The target was subtilisin inhibitor 1 from Triticeae: MSTAKTSWPEVVGWPAAQAVTQVGTDRPDVAIEVLPSGTNVTPGFSNKRVRVFFDGTGSVEATPTVG

The starting nanobody, numbered sequentially along its chain, was: DVQLVESGGGLVQPGGSLRLSCAYSGSTSRLIIVDWYRQAPGKERELVAGIIIGFEGGADSTNYADSVKGRFTISRDSAKNTVYLQMNSLKPEDTAVYYCNALMERGSRAYAYWGQGTQVTVSS

Folding the sequences together gives this model.
């Protein structure tokens, strides 16, 4: 059964572009949304989506996860 | 397909200046963040400067590595699809290949791209 990666705690604090690269490498099947800190998002779950939130320095502020 | 092309590198004496350009192409992509990195021989690639593009009338935000603050300035010209790195007061320690790295949005999805790099050599 699938053991595909669903969480990237290791990219917290990375430049957002590097995190997007890592997520895309690990999961080429998912869409990657990149959002400023505090952006409101539509509720719901998708197994084909990862959201990456970045702070005012362009660094990833929270663990990206599939959802 | 998005292409990033760096230019403006070269050989310069200590104390001199260079301006690097990162030109990007791509018909429907929106620029989110551009970072400049550099890699000297035998060293890891390191972040030098970044610019976060202001969204919907917001101001751009810039950030710099401590080693270049006060000497390097990142800026952009949206009409020319180009981000610049102005490098002043260059030192031999700034010798490296410089890369731009762009985070762009196309169709509500983000993608990251690297250029091929441009060599900067500061010779004492």
């Amino acid at each position: 059964m699938s053991t595909a990666k669903t969480s990237w705690p290791e990219v917290v604090g990375w430049p957002a572009a590097q995190a997007v690269t890592q997520v895309g490498t690990d999961r080429p099947d998912v869409a990657i949304e990149v959002l400023p800190s505090g952006t409101n998002v539509t509720p719901g779950f998708s197994n084909k989506r990862v959201r990456v939130f970045f702070d005012g320095t362009g660094s990833v502020e929270a663990t990206p996860t599939v959802g | 397909d998005v292409q990033l092309v760096e230019s403006g590198g070269g050989l310069v004496q200590p104390g001199g200046s260079l301006r690097l350009s990162c030109a990007y192409s791509g018909s429907t992509s929106r620029l989110i963040i551009v970072d400049w990195y550099r890699q000297a021989p035998g060293k890891e690639r390191e972040l030098v400067a970044g610019i976060i593009i202001g969204f919907e009338g917001g101001a751009d935000s810039t950030n710099y590595a401590d080693s270049v603050k006060g000497r390097f300035t990142i800026s952009r010209d949206s009409a020319k699809n180009t981000v610049y790195l102005q490098m002043n007061s260059l030192k031999p320690e700034d010798t490296a290949v410089y890369y731009c790295n762009a985070l762009m949005e196309r169709g509500s999805r983000a993608y990251a791209y690297w250029g091929q790099g441009t060599q900067v050599t500061v010779s004492s």

All structures and binding outcomes here came from computed predictions, not measurements.

In the first trial, when Leu103→Met was made in the binder's CDR3, predicted binding fell steeply. Leu103 had rested against target Ala16, Ala17, Val20 and Val34, a nonpolar patch spanning a helix and a strand. The variant could not be placed on the target reliably. Methionine is also hydrophobic, so the loss probably reflected its longer, more flexible, unbranched shape. The starting design remained the reference, the best design so far.

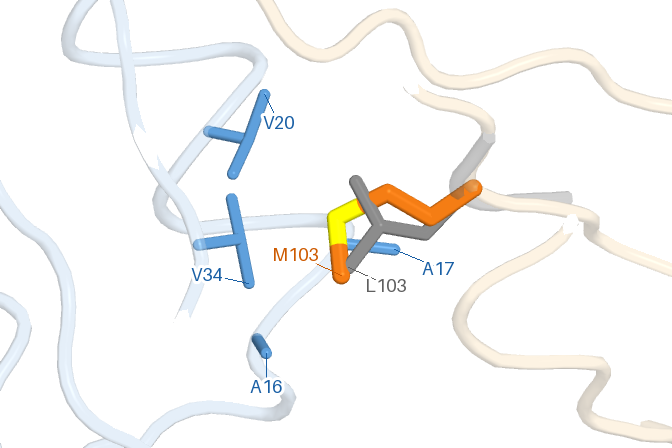
Leu103→Met, with the old side chain in gray, the new one in orange, and target Ala16, Ala17, Val20 and Val34 in blue. Throughout, dashed lines are the polar contacts of just the one model drawn; the text goes by what most predictions agree on, which may be fewer bonds.

The variant carrying Ile52→His and Ser108→Lys was expected to bind far less tightly than the reference. In CDR2, Ile52 had covered target Phe54, Gly56, Thr57 and Gly58, whereas Ser108 in CDR3 had only grazed target Glu33. No dependable pose emerged. A polar ring may have suited the Phe54 surface poorly, though the two effects could not be separated. Neither change was kept.

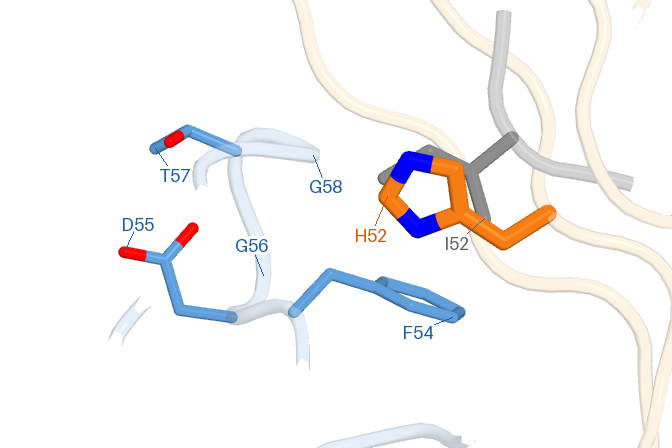
Ile52→His beside target residues Phe54 to Gly58.

The binder was next changed by Ile33→Arg and Ser108→Asp. What followed was a severe impairment of predicted binding, with no trustworthy pose, and both were dropped. Ile33 in CDR1 had leaned on target Phe54, where a charged group could be costly to bury. Aspartate at 108 might also have repelled target Glu33.

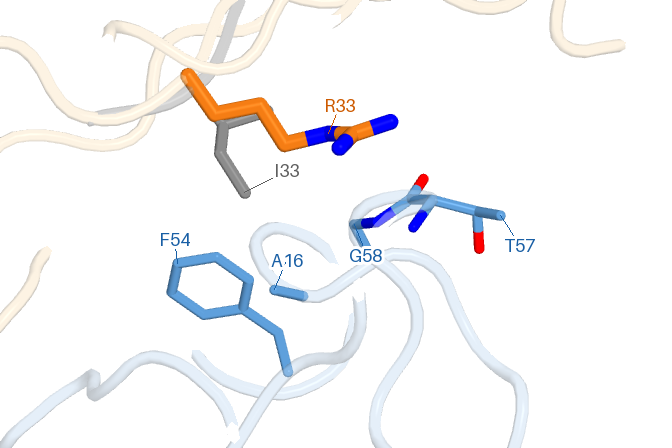
Ile33→Arg laid onto the earlier pose, near target Ala16, Phe54, Thr57 and Gly58.

As a variant of the reference, Thr28→Gly with Phe55→Arg was a stronger predicted binder, and it became the new reference. Neither position 28 in CDR1 nor position 55 in CDR2 touched the target consistently, before or after, so the contacts did not explain the gain.

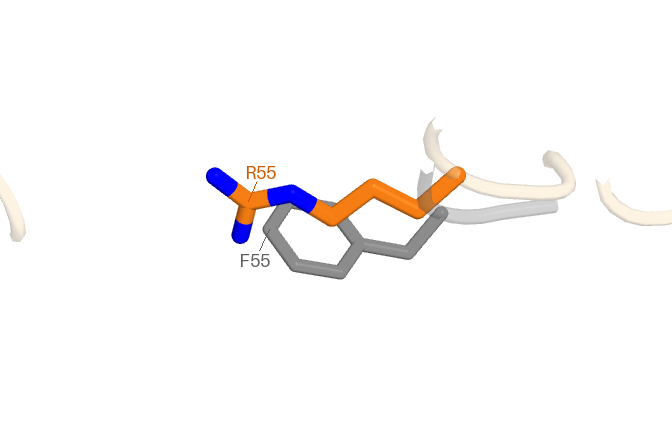
Phe55→Arg, with no target residue near enough to draw.

According to the prediction, Asn101→Gln with Ala112→Tyr made the binder much worse at holding the target. Within CDR3, Asn101 had just brushed target Ala17 and Gln18, and Ala112 had sat against that same alanine. Both replacements were larger and may have crowded the target helix, but there was no reliable pose to confirm this. The reference stood.

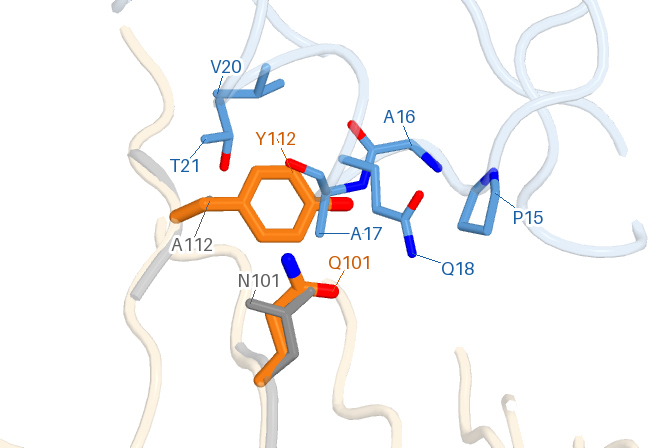
Ala112→Tyr and Asn101→Gln laid onto the earlier pose, by target Ala17, Gln18, Val20 and Thr21.

With Ile52→Asp, modelled binding went down sharply, and the change was discarded. The binder lost its defined placement on the target. Isoleucine had offered a nonpolar surface to target Phe54 and the turn after it, and a carboxylate there would probably have had to shed water without gaining a positive partner.

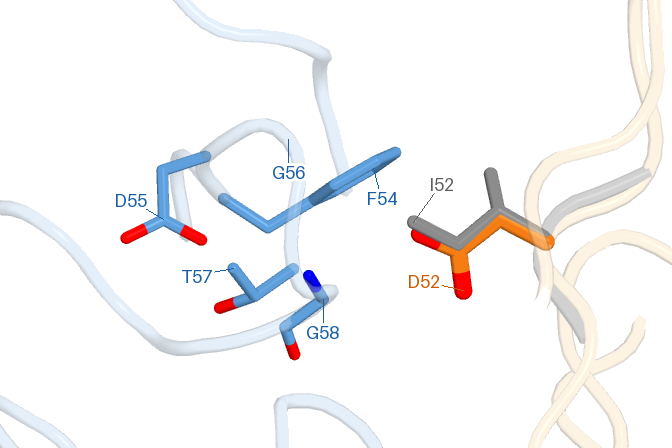
Ile52→Asp laid onto the earlier pose, facing target Phe54 to Gly58.

The Asp35→Asn and Glu105→Ser variant was predicted to bind much less tightly than the reference and was set aside. Asp35 in CDR1 had scarcely reached target Pro15, and Glu105 in CDR3 had no lasting contact, yet the variant had no convincing pose. Each change removed a negative charge, but such sparse contacts left the loss unexplained.

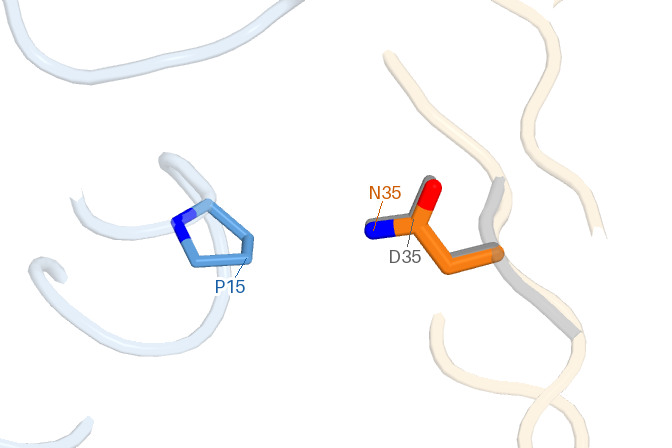
Asp35→Asn laid onto the earlier pose, near target Pro15.

The binder was then changed by Leu103→Val and Ala110→Ile, with about no net effect on predicted binding. Val103 retained only target Ala17 from leucine's patch. Ala110 in CDR3 had touched target Val34 and made a backbone-to-backbone hydrogen bond with target Ile32; Ile110 instead lay against target Val20, Gly24 and Ile32.

The pose shifted as well. Binder Ile32 and Ile33 left target Phe54, binder Ile33 met target Ala16 and Ala17, binder Ser61 reached target Phe54, and binder Ile52 lost target Thr57. Added bulk at 110 may have offset the smaller residue at 103. The reference was retained.

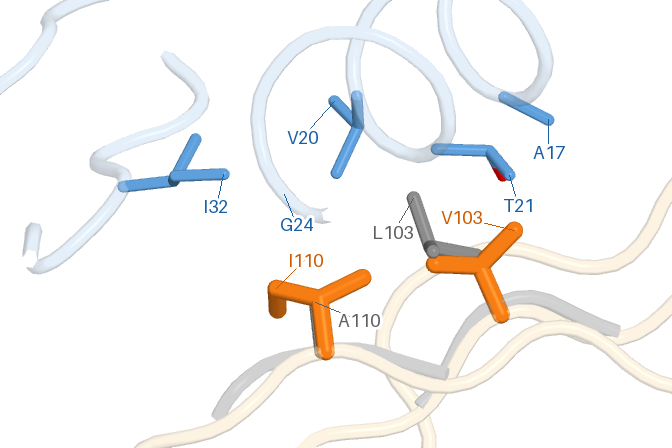
Ala110→Ile and Leu103→Val, with the old binder laid onto the new pose, near target Ala17, Val20, Gly24 and Ile32.

Compared with the reference, Ile33→Leu with Leu103→Phe was a far weaker binder in the prediction, and neither was kept. The original residues had met target Phe54 and the patch around target Val20, respectively. Both positions stayed hydrophobic, yet no credible pose remained, suggesting that shape mattered at one or both.

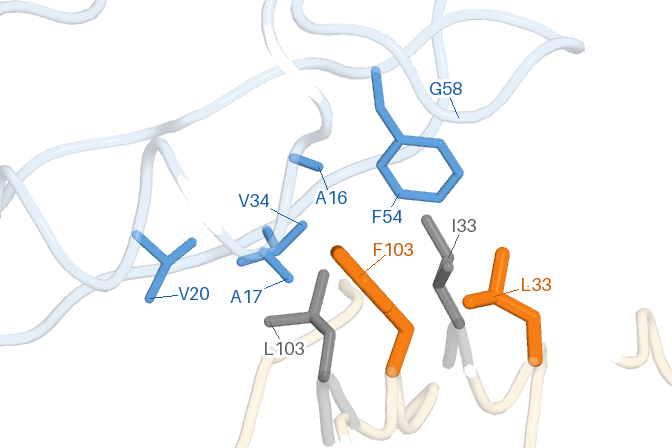
Leu103→Phe and Ile33→Leu among target Ala16, Ala17, Val20, Val34 and Phe54.

By the prediction, Ala112→Met left the binder much less able to hold the target, and it was dropped. Alanine's methyl group had met target Ala17. The variant's placement was uncertain, but a long side chain plausibly needed more room than the helix allowed.

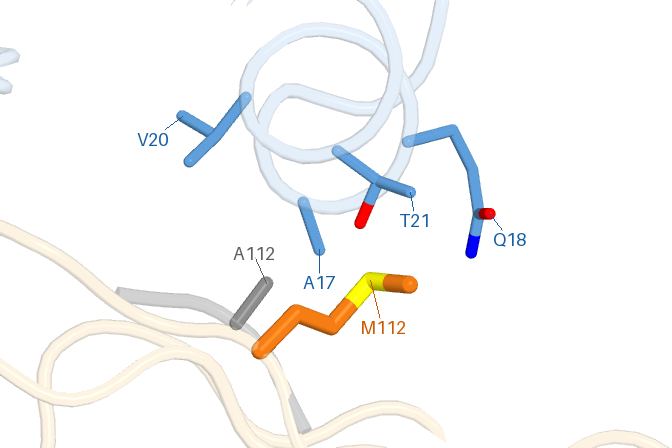
Ala112→Met beside target Ala17, Gln18, Val20 and Thr21.

When Ala112→Val was made, predicted binding went up. Valine kept the contact with target Ala17 and added target Val20, about one helical turn along. Its short, branched side chain seemed to fill space that alanine left open without demanding the room that methionine would. This variant became the reference.

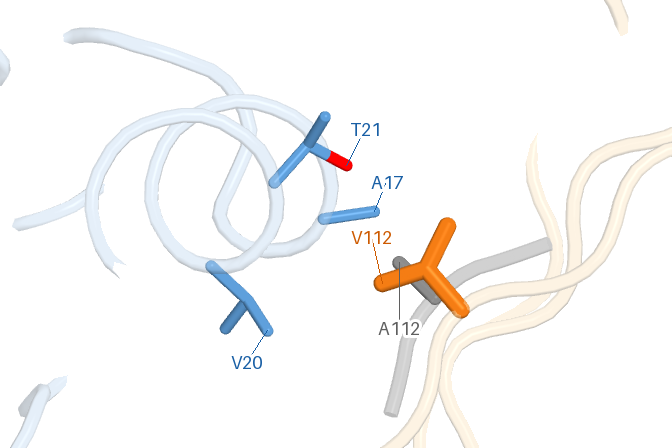
Ala112→Val beside target Ala17, Val20 and Thr21.

The variant with Leu103→Gln and Ala110→Gly was expected to bind far more loosely, and the reference stayed. No clear pose was found. Glutamine brought a polar amide to leucine's nonpolar patch, while glycine removed the methyl group from a residue lying against target Ile32 and Val34, and may have loosened the hydrogen-bonded backbone. Either could have caused the loss.

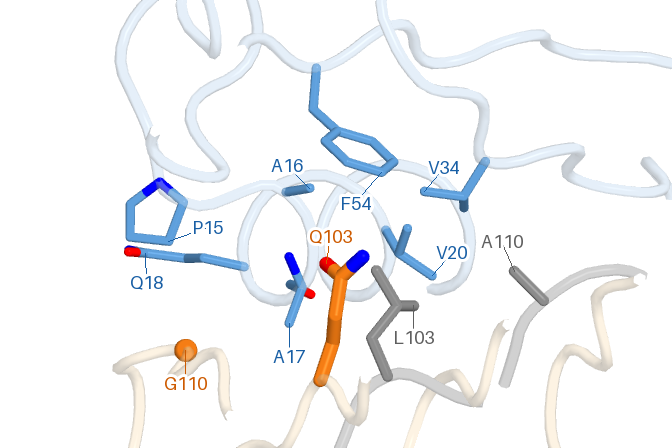
Leu103→Gln and Ala110→Gly near target Ala16, Ala17, Val20 and Val34.

The binder was changed by Ser29→Tyr and Ile52→Val. Predicted binding was enhanced, and both were carried into the reference. Position 29 in CDR1 made no persistent contact in either form. Val52 still met target Phe54 but gave up target Gly56, Thr57 and Gly58. Meanwhile binder Ile33 gained target Gly58, and binder Ala110 gained target Val20. The smaller valine may have let neighboring loops settle closer, although neither change was tested alone.

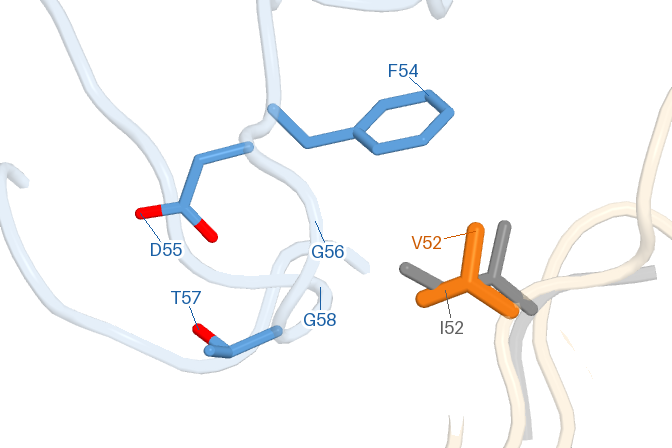
Ile52→Val beside target residues Phe54 to Gly58.

As a variant of this reference, Leu103→Tyr was a much weaker predicted binder and was not kept. Leucine's fit between the target helix and target Val34 gave way to an unresolved pose. A rigid ring with a polar tip was probably too bulky for that site.

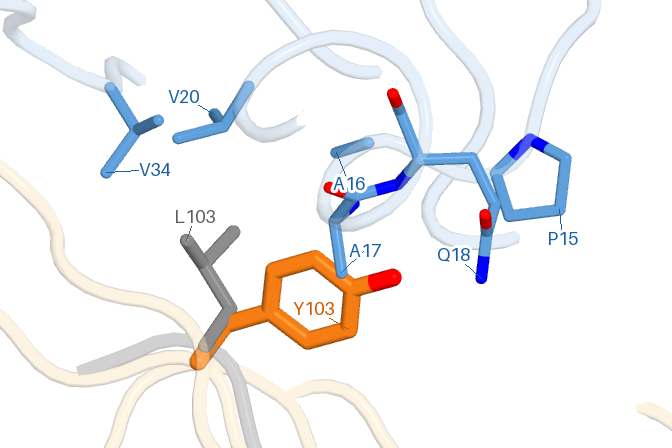
Leu103→Tyr laid onto the earlier pose, by target Ala16, Ala17, Val20 and Val34.

According to the prediction, Leu103→Ala with Ala110→Thr made the binder far worse at holding the target, so the reference stood. No reliable pose remained. Alanine likely left leucine's patch underfilled, and threonine put a hydroxyl near target Val20, Ile32 and Val34. Unlike the earlier valine and isoleucine pair, this one may have supplied too little nonpolar bulk.

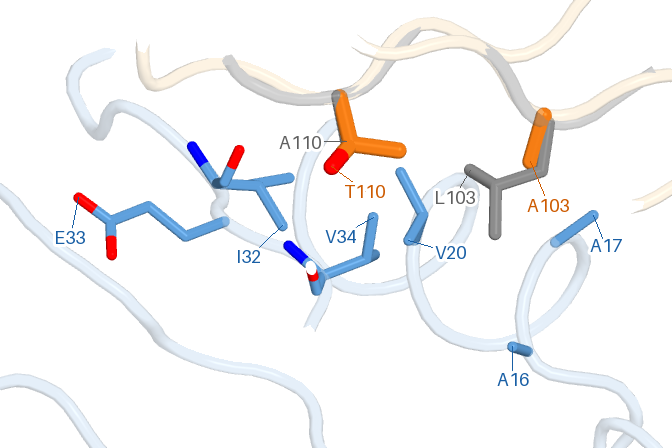
Ala110→Thr and Leu103→Ala laid onto the earlier pose, near target Ala17, Val20, Ile32 and Val34.

With Ile32→Tyr and Val112→Asn in the binder, computed binding dropped heavily, and both were rejected. Ile32 in CDR1 had bridged target Val34 and Phe54, and Val112 had covered target Ala17 and Val20. The variant could not be positioned with confidence. Excess size at 32, polarity at 112, or both may have been responsible.

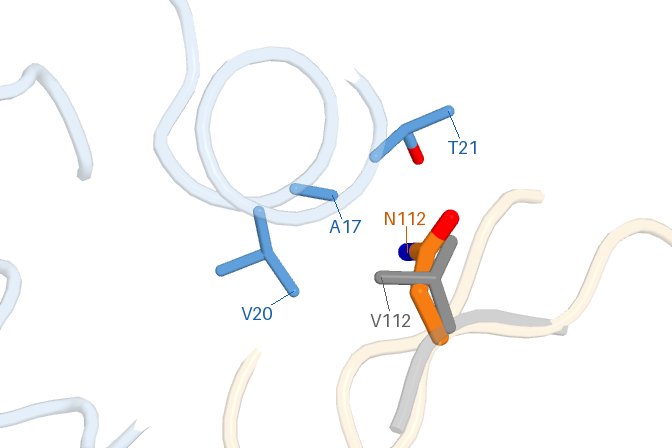
Val112→Asn laid onto the earlier pose, by target Ala17, Val20 and Thr21.

The Ala110→Ser and Val112→Ala variant was predicted to bind far less tightly than the reference and was not adopted. Ser110 kept the backbone hydrogen bond with target Ile32 and the contact with target Val34, and added a hydrogen bond to that valine's backbone. However, it no longer packed against target Val20 or Ile32, and Ala112 also lost target Val20, keeping only Ala17. Target Gln18 switched its hydrogen bond from binder Tyr37 to binder Asn101. The new polar contacts apparently did not repay the lost nonpolar ones.

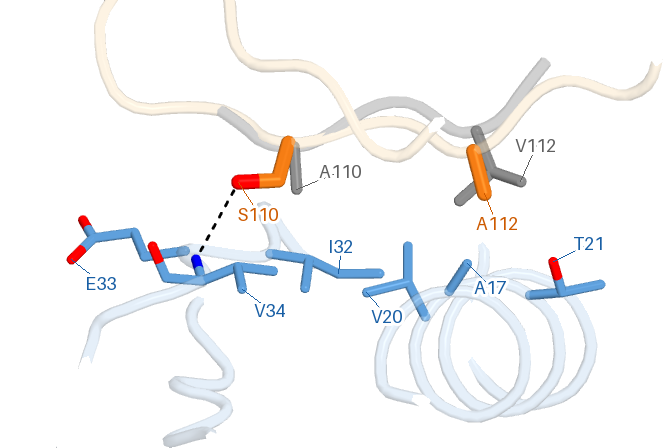
Ala110→Ser and Val112→Ala near target Ala17, Val20, Ile32 and Val34.

The best design overall carried Thr28→Gly, Ser29→Tyr, Ile52→Val, Phe55→Arg and Ala112→Val. It had a confidently modelled interface and was predicted to bind far better than the start: DVQLVESGGGLVQPGGSLRLSCAYSGSGYRLIIVDWYRQAPGKERELVAGIVIGREGGADSTNYADSVKGRFTISRDSAKNTVYLQMNSLKPEDTAVYYCNALMERGSRAYVYWGQGTQVTVSS

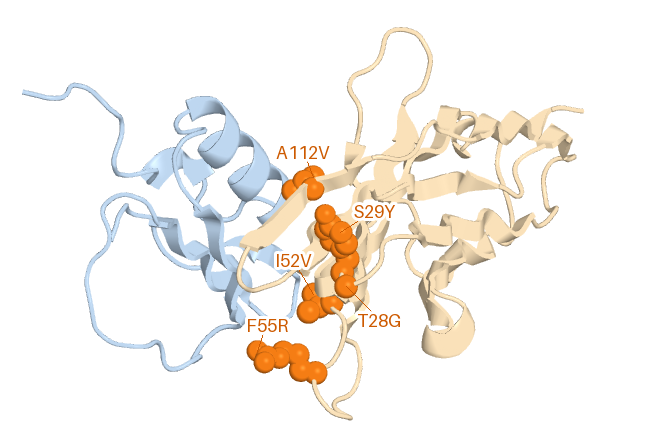
The whole final complex, with the target pale blue, the binder pale orange and side chains differing from the start as orange spheres.

The predictions favored compact aliphatic side chains fitted to this target's nonpolar surface. In CDR3, that meant leucine at 103 against target Ala16, Ala17, Val20 and Val34, valine at 112 against target Ala17 and Val20, and alanine at 110 against target Val20, Ile32 and Val34, with its backbone bonded to target Ile32. Around target Phe54, they favored binder Ile32, Ile33 and a branched nonpolar residue at 52, valine in the best design. Binder Tyr37 hydrogen-bonded to target Gln18, binder Asn63 bonded to the backbone of target Thr57, and binder Arg109 touched target Ala31, though none of these was varied.

The predictions disfavored methionine or tyrosine at 103, methionine at 112 and aspartate at 52. Paired changes also argued, less directly, against polar or aromatic replacements at the packing positions, and against removing the charges of binder Asp35 and Glu105 together. A smaller residue at 103 was tolerated only as valine alongside isoleucine at 110, with a shifted pose and no predicted gain.